# Side-chain requirements for a nanobody against a phage repressor

An arginine on a loop, beside a patch of aliphatic side chains, is the landmark of this site on the phage repressor from Aurantimonas sp. 22II-16-19i. The binder is a 118-residue nanobody, numbered sequentially rather than by an antibody scheme. All structures and binding effects described here are computed, and none is measured experimentally.

Target sequence: MDVQASAGSGRIAHSETVDAFVAFQEAFLRSIGVNPAFGTILPVSGDSMYPTLSDQDQVLIDTSIDHVVDNALYAVVYSDLVLVKRVQLMRDGSIILSSDNKSAGYVDERVEPHELPSLHIVGRVKAHLRYM

Starting nanobody: QVQLQESGGGLVQAGGSLRLSCAASGTLSSLDWVGWYRQAPGKERELVAGIYSSGSTYYADSVKSRFTISRDNAKNTVYLQMNSLKPEDTAVYYCAALRFTLTFELYWGQGTQVTVSS

Co-folded model of the target and the binder:
């Protein structure tokens, strides 16, 4: 059995606790439409997606996407940075990477079709967790 | 791999019509967005029309109402009907296609010449 993506940074040896934890995570992932083999967790840094995401949130990423959903939230690699952005598909083939935090002066990034090969999608954000 | 092949270019008198075709070959399947670009000598390549697999379209202001883009998804072929052609439409026309996966795959055709005589 492979280590669950939500465990993040370590391997869990065989135990009954591991078995129950795996079953719970799989049921949850399937309930939100994520094949457990393609789920992973990334930390959020910064406030560009506030109020949708806050600094120190953990996001669950589905890496198995086979198409881009307009106006959905993605983890992307652009200009050598890993970012969480809302991805908007424009009729002229360009893509807007937008920040949900409109009050903080974040600027939308327009990616023209000829620049798109330098943009990579890590996966679609399906859920977030916030510690109290 | 996707290869794009344009056809339908040629010489035509002003006011005439041409239909360009862009056929995709290679590995399959549907292309998410296809655009027609053109480049006249000494000018930047410009997008003139685009279409998503959903049917949503884009037209540059310079070609609105004269050009119509359409898509046959079963054949992975996109057409550009060019009516009321003008000398300023003279250019090499290129088909470009995007496939939206985890990496944005961009494919270009080799171009077809359109020449509109006055």
């Amino acid at each position: 059995m492979d280590v669950q993506a939500s465990a993040g940074s370590g391997r869990i040896a065989h135990s009954e606790t591991v078995d129950a934890f795996v079953a719970f995570q799989e049921a949850f992932l399937r309930s939100i439409g994520v094949n457990p083999a393609f789920g992973t967790i990334l930390p959020v840094s910064g406030d560009s997606m506030y109020p949708t995401l806050s600094d120190q949130d953990q996001v669950l990423i589905d890496t198995s996407i086979d198409h881009v959903v307009d106006n959905a939230l993605y983890a992307v690699v652009y200009s050598d940075l890993v970012l969480v952005k809302r991805v908007q598909l424009m009729r002229d083939g360009s893509i807007i990477l937008s920040s949900d935090n409109k009050s903080a002066g974040y600027v939308d990034e327009r990616v023209e079709p000829h620049e798109l090969p330098s943009l990579h999608i890590v996966g679609r954000v399906k859920a977030h967790l916030r510690y109290m | 791999q996707v290869q794009l092949q344009e056809s339908g270019g040629g010489l035509v008198q002003a006011g005439g019509s041409l239909r360009l075709s862009c056929a995709a070959s290679g590995t399959l399947s549907s292309l998410d967005w296809v655009g027609w670009y053109r480049q006249a000598p000494g000018k930047e390549r410009e997008l003139v029309a685009g279409i998503y697999s959903s049917g949503s379209t884009y037209y540059a202001d310079s070609v609105k109402s004269r050009f119509t883009i359409s898509r046959d998804n079963a054949k992975n072929t996109v057409y550009l009907q060019m009516n009321s052609l003008k000398p300023e439409d003279t250019a090499v026309y290129y088909c470009a296609a995007l496939r939206f996966t985890l990496t944005f795959e961009l494919y270009w055709g080799q171009g077809t010449q359109v020449t509109v005589s006055s």

Initially, the nanobody's CDR1 and CDR2 gather around target R91 and D92, while CDR3 covers the aliphatic patch. Each variant is built on, and compared with, the working design, meaning the best so far.

## 1. W33H

Nanobody W33, in CDR1, hydrogen-bonds to the backbone of target R91 and lies against D92 and G93. Histidine here is predicted to impair binding severely, and no reliable complex emerges. Although it can donate a hydrogen bond, its smaller ring probably cannot match the indole's reach and coverage.

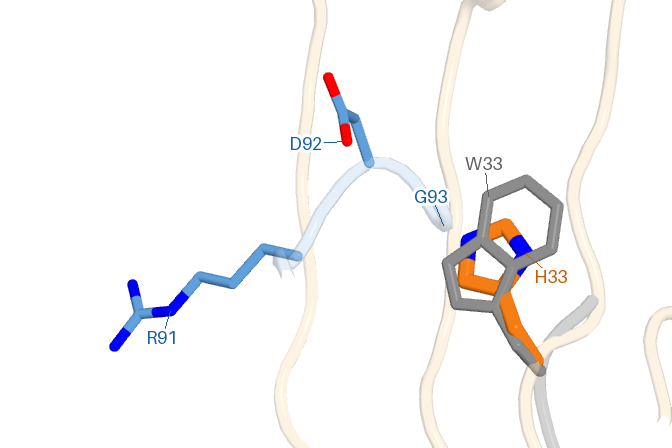
W33H overlaid on the earlier pose near target R91, D92 and G93, with the old side chain gray, the new one orange and target residues blue. The close-ups each come from a single predicted structure, whose polar contacts are dashed; the text counts only contacts that most of the models share.

## 2. Y58F/L98Y

Y58, in CDR2, rests on target R91 and D92, and L98, in CDR3, meets target G93 and L116. The pair is predicted to be strongly deleterious, leaving the binding mode undefined. A bulky tyrosine may crowd position 98, but the lost hydroxyl at 58 cannot be excluded as a cause.

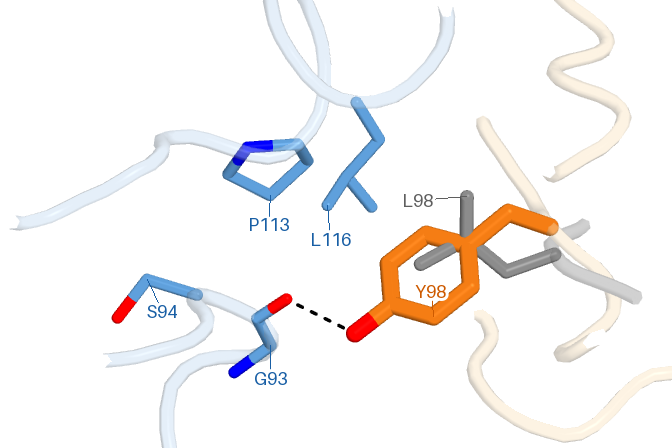
L98Y beside target G93, S94, P113 and L116.

## 3. F104Y

CDR3 residue F104 sits among target V68, I95, L116, L119 and I121. Adding a hydroxyl is predicted to diminish binding sharply, and the nanobody finds no convincing placement. This aliphatic pocket likely offers neither room nor a partner for the polar group.

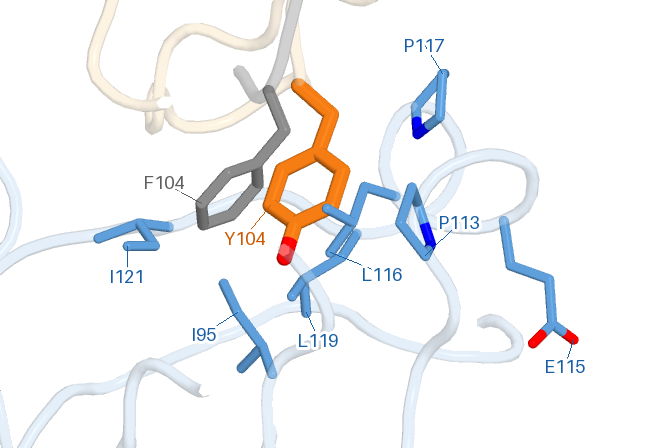
F104Y overlaid on the earlier pose, with target I95, L116, L119 and I121 among its neighbours.

## 4. S56N/F104K

These mutations replace S56, a CDR2 hydrogen-bond partner of target R91, and the pocket-filling F104. Together they are predicted to impair binding greatly, with no dependable pose. Burying a lysine's charge would plausibly be costly, although the asparagine's share is unknown.

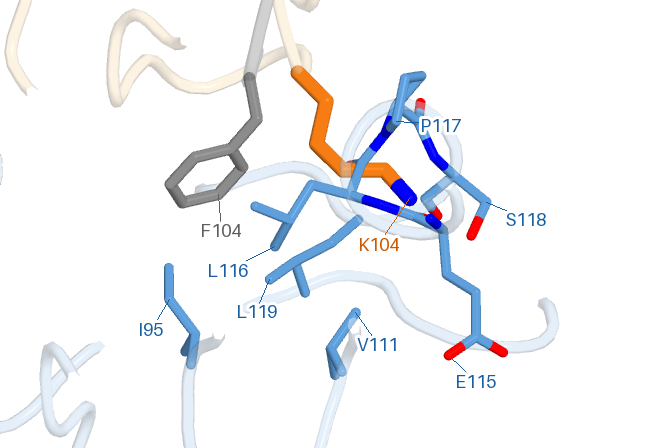
F104K overlaid on the earlier pose near target I95, L116 and L119.

## 5. Y58N/L102N

Y58 covers target R91 and D92, while L102, in CDR3, contacts target I65 and I121 and forms a backbone-to-backbone hydrogen bond with the latter. The two asparagines are predicted to be highly deleterious, and the complex becomes uncertain. Both remove nonpolar surface, so either could be responsible.

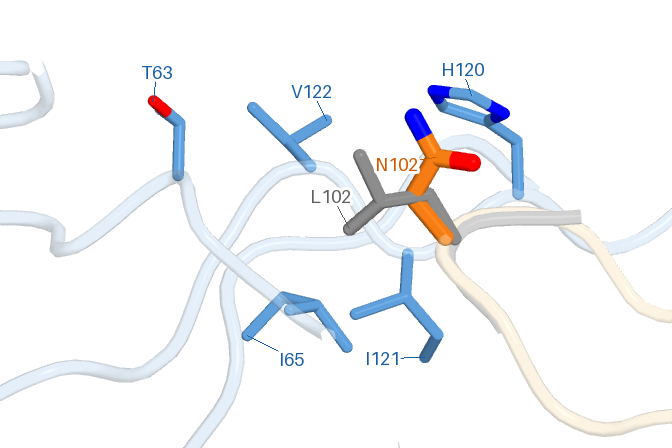
L102N near target I65, H120 and I121.

## 6. F104L

Leucine offers a smaller, still hydrophobic replacement for F104 in the target's pocket around I95 and L116. It is predicted to diminish binding markedly and yields no credible pose. Taken with the tyrosine result, this suggests that the pocket needs phenylalanine's size and flat shape as well as its nonpolar character.

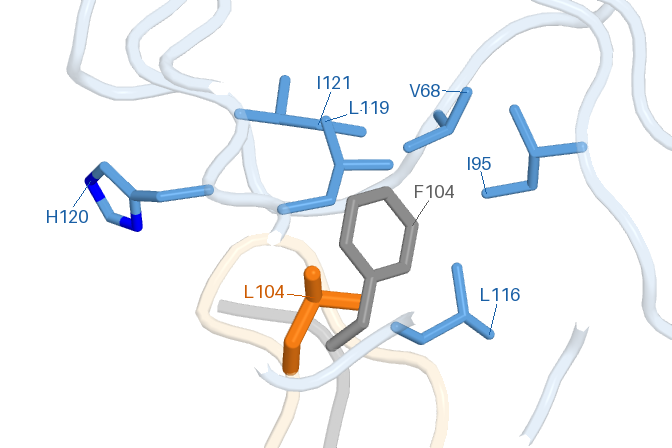
F104L among target V68, I95, L116, L119 and I121.

## 7. F100W

F100, in CDR3, lies against target V68 and L89. Tryptophan is predicted to impair binding heavily, with no well-defined complex. The larger ring may not fit between these side chains without displacing the loop.

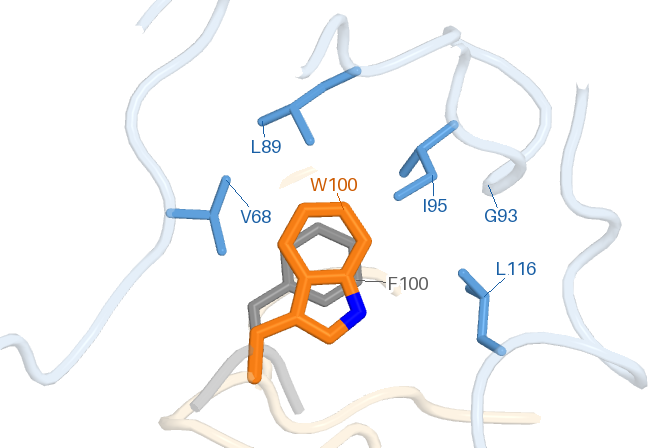
F100W with target V68, L89, I95 and L116.

## 8. L106S

L106, late in CDR3, only grazes target P113, H114 and P117. Serine is predicted to be neutral and is not retained. It makes no lasting contact, consistent with a peripheral position. Elsewhere, nanobody D32 hydrogen-bonds to target H67, F100 gains a backbone hydrogen bond with target V68 and contact with I95, and T103 leaves target H120, all without net benefit.

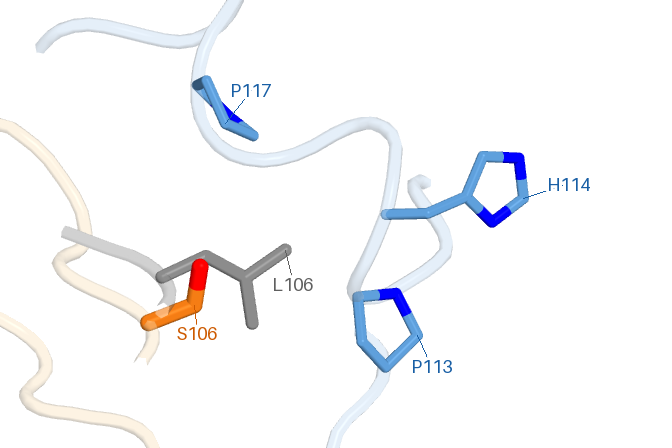
L106S beside target P113, H114 and P117.

## 9. Y52L

Y52, in CDR2, spans target L89, M90 and R91 and hydrogen-bonds to the M90 backbone. Leucine is predicted to improve binding, and this variant becomes the working design.

L52 keeps only the R91 contact, and nanobody S56 now leans on that arginine too. Nanobody D32 gains a hydrogen bond to target H67, F100 exchanges packing on target V68 for a backbone hydrogen bond, and T103 slips from target H120. A smaller side chain may let the loops settle better, but similar shifts accompanied the neutral L106S, so the contacts do not fully explain the gain.

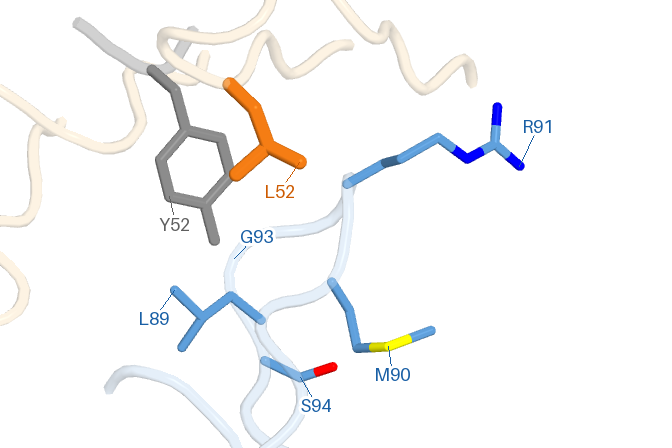
Y52L against target L89, M90 and R91.

## 10. Y58S

Serine removes the ring that Y58 lays on target R91 and D92. The change is predicted to be neutral, and the tyrosine stays. S58 still touches both residues, so the ring appears dispensable here. This hints that L98Y and L102N drove the earlier paired losses, though neither is tested alone.

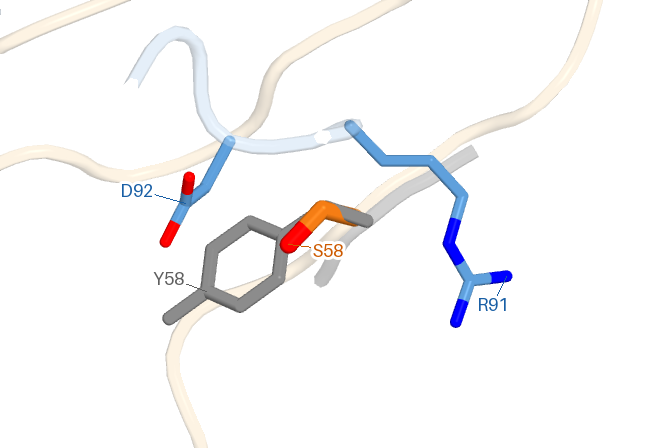
Y58S next to target R91 and D92.

## 11. W33T

Threonine replaces the indole of W33, which bonds to the target's R91 backbone and covers D92 and G93. The mutation is predicted to be severely deleterious, and no trustworthy pose results. Like histidine, threonine is probably too small to serve this loop.

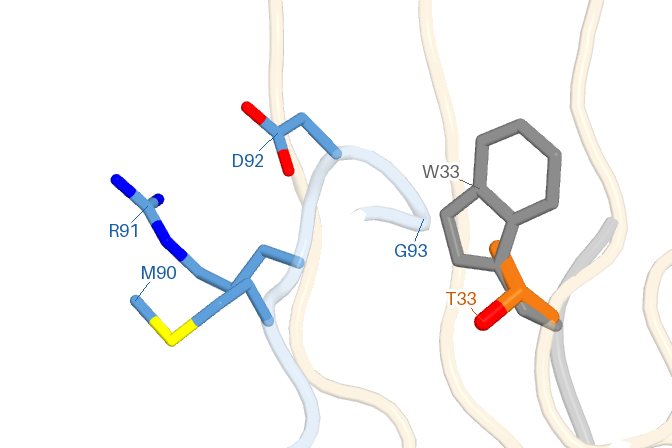
W33T overlaid on the earlier pose beside target M90, R91, D92 and G93.

## 12. L28I/D32Y

Within CDR1, L28 has no persistent target contact, whereas D32 touches and hydrogen-bonds to target H67. The combination is predicted to boost binding, and both mutations enter the working design.

I28 remains off the interface, while Y32 lies on target L89, which nanobody L52 now also reaches. F100 moves toward target I65 and D66, giving up L89 and its backbone bond to V68, and nanobody L102 loosens from target I65. Aromatic cover for the hydrophobic L89 is a plausible source of the gain, but an indirect effect of I28 remains possible.

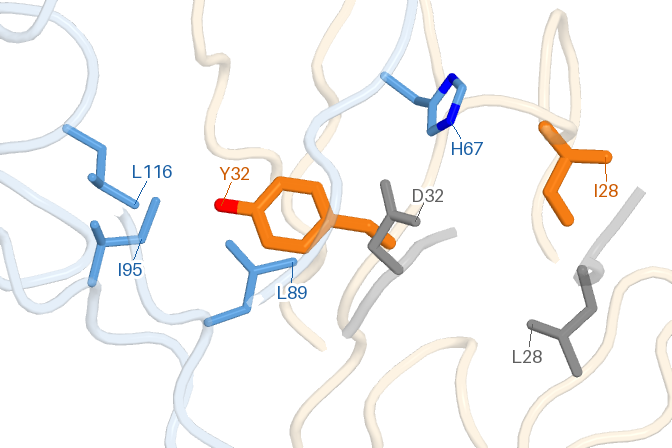
D32Y and L28I, with target H67, L89, I95 and L116.

## 13. T103G

T103, in CDR3, only brushes target H120. Glycine is predicted to be neutral and is not adopted. It has no stable target contact, suggesting that the threonine side chain contributes little.

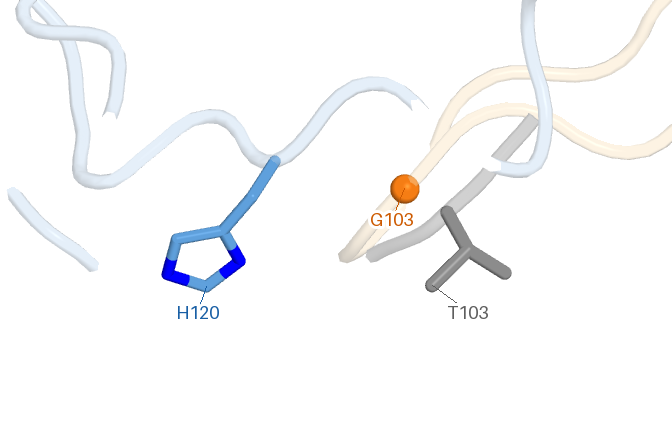
T103G near target H120.

## 14. L52I

Nanobody L52 now rests on target L89, M90 and R91. Its isomer is predicted to diminish binding. I52 loses L89 and barely reaches the other two, probably because branching nearer the backbone puts its bulk in the wrong place.

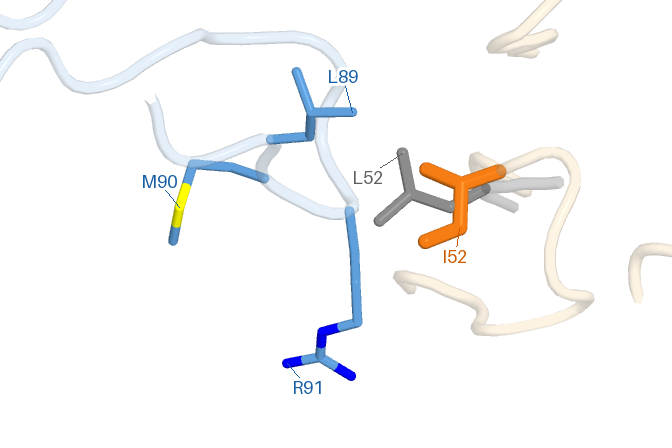
L52I with target L89, M90 and R91.

## 15. W33Y/L102F

W33 holds the target's R91 backbone and covers D92 and G93, while L102 now lightly touches target I65, H120 and I121. This variant is predicted to impair binding, though a pose persists.

Y33 still covers target D92 and G93 but bonds to the D92 backbone instead, and F102 only skims target I121. Nanobody L52 loses target L89 and M90, and L98 loses target G93. Tyrosine may be a partial substitute that shifts the binder, although the two mutations' effects cannot be separated.

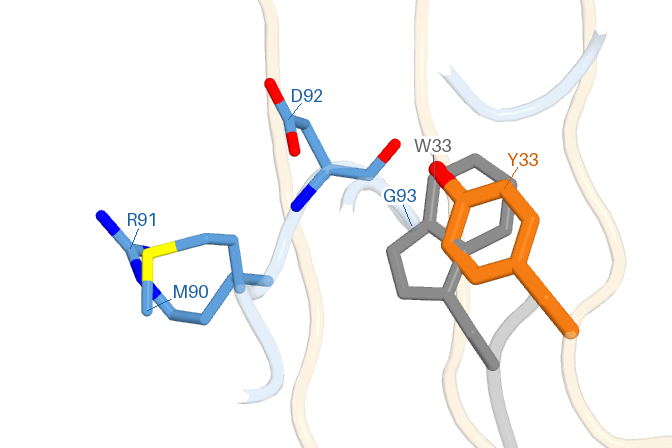
W33Y beside target M90, R91, D92 and G93.

## 16. Y32K/L102Y

Y32 covers target L89, and L102 sits loosely by target I65, H120 and I121. Changing both is predicted to be strongly deleterious, with no reliable binding mode. Each adds a charged or polar group near hydrophobic surface, and either might account for the loss.

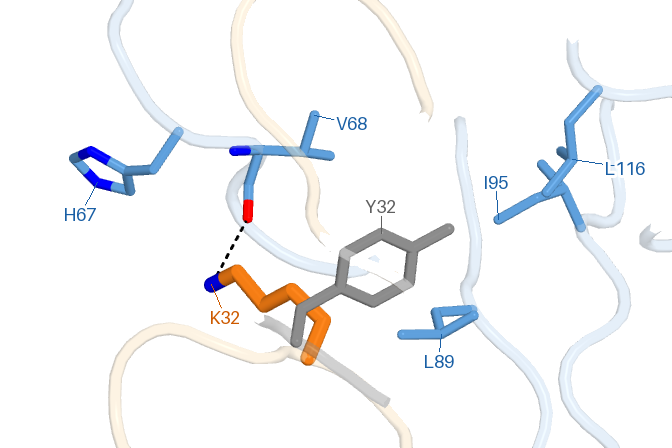
Y32K near target H67, V68, L89, I95 and L116.

## The resulting design and the target's preferences

The best design carries L28I/D32Y/Y52L. It is predicted to improve binding greatly over the start, and its interface is modelled with moderate confidence.

Final nanobody: QVQLQESGGGLVQAGGSLRLSCAASGTISSLYWVGWYRQAPGKERELVAGILSSGSTYYADSVKSRFTISRDNAKNTVYLQMNSLKPEDTAVYYCAALRFTLTFELYWGQGTQVTVSS

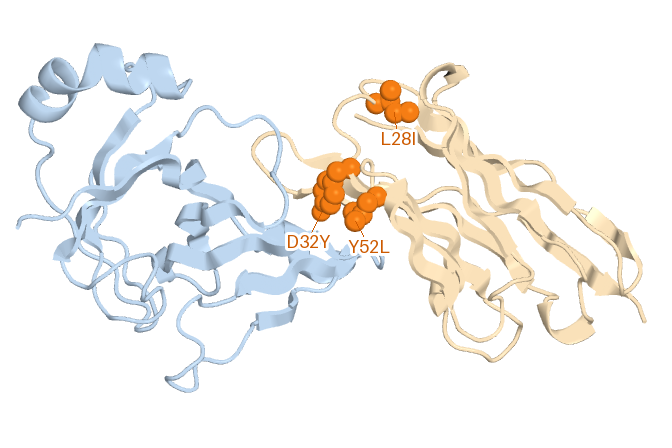
The final complex, with the target pale blue, the nanobody pale orange and the side chains that differ from the start as orange spheres.

The predictions favor two aromatic anchors on the binder: F104 in the target pocket of V68, I95, L116, L119 and I121, and W33 against the target's R91–G93 loop. They also favor phenylalanine over tryptophan at binder position 100, and leucine over tyrosine or isoleucine at 52. Tyrosine at 32, covering target L89, and leucines at 98 and 102 are supported only by paired mutations. Binder positions 58, 103 and 106 each tolerate a smaller residue without predicted gain.

The changes to avoid, on these predictions, are shrinking either anchor, enlarging F100, and placing polar or charged groups in the aliphatic pocket. Chemical similarity is a poor guide here, since even F104Y and L52I are predicted to impair binding.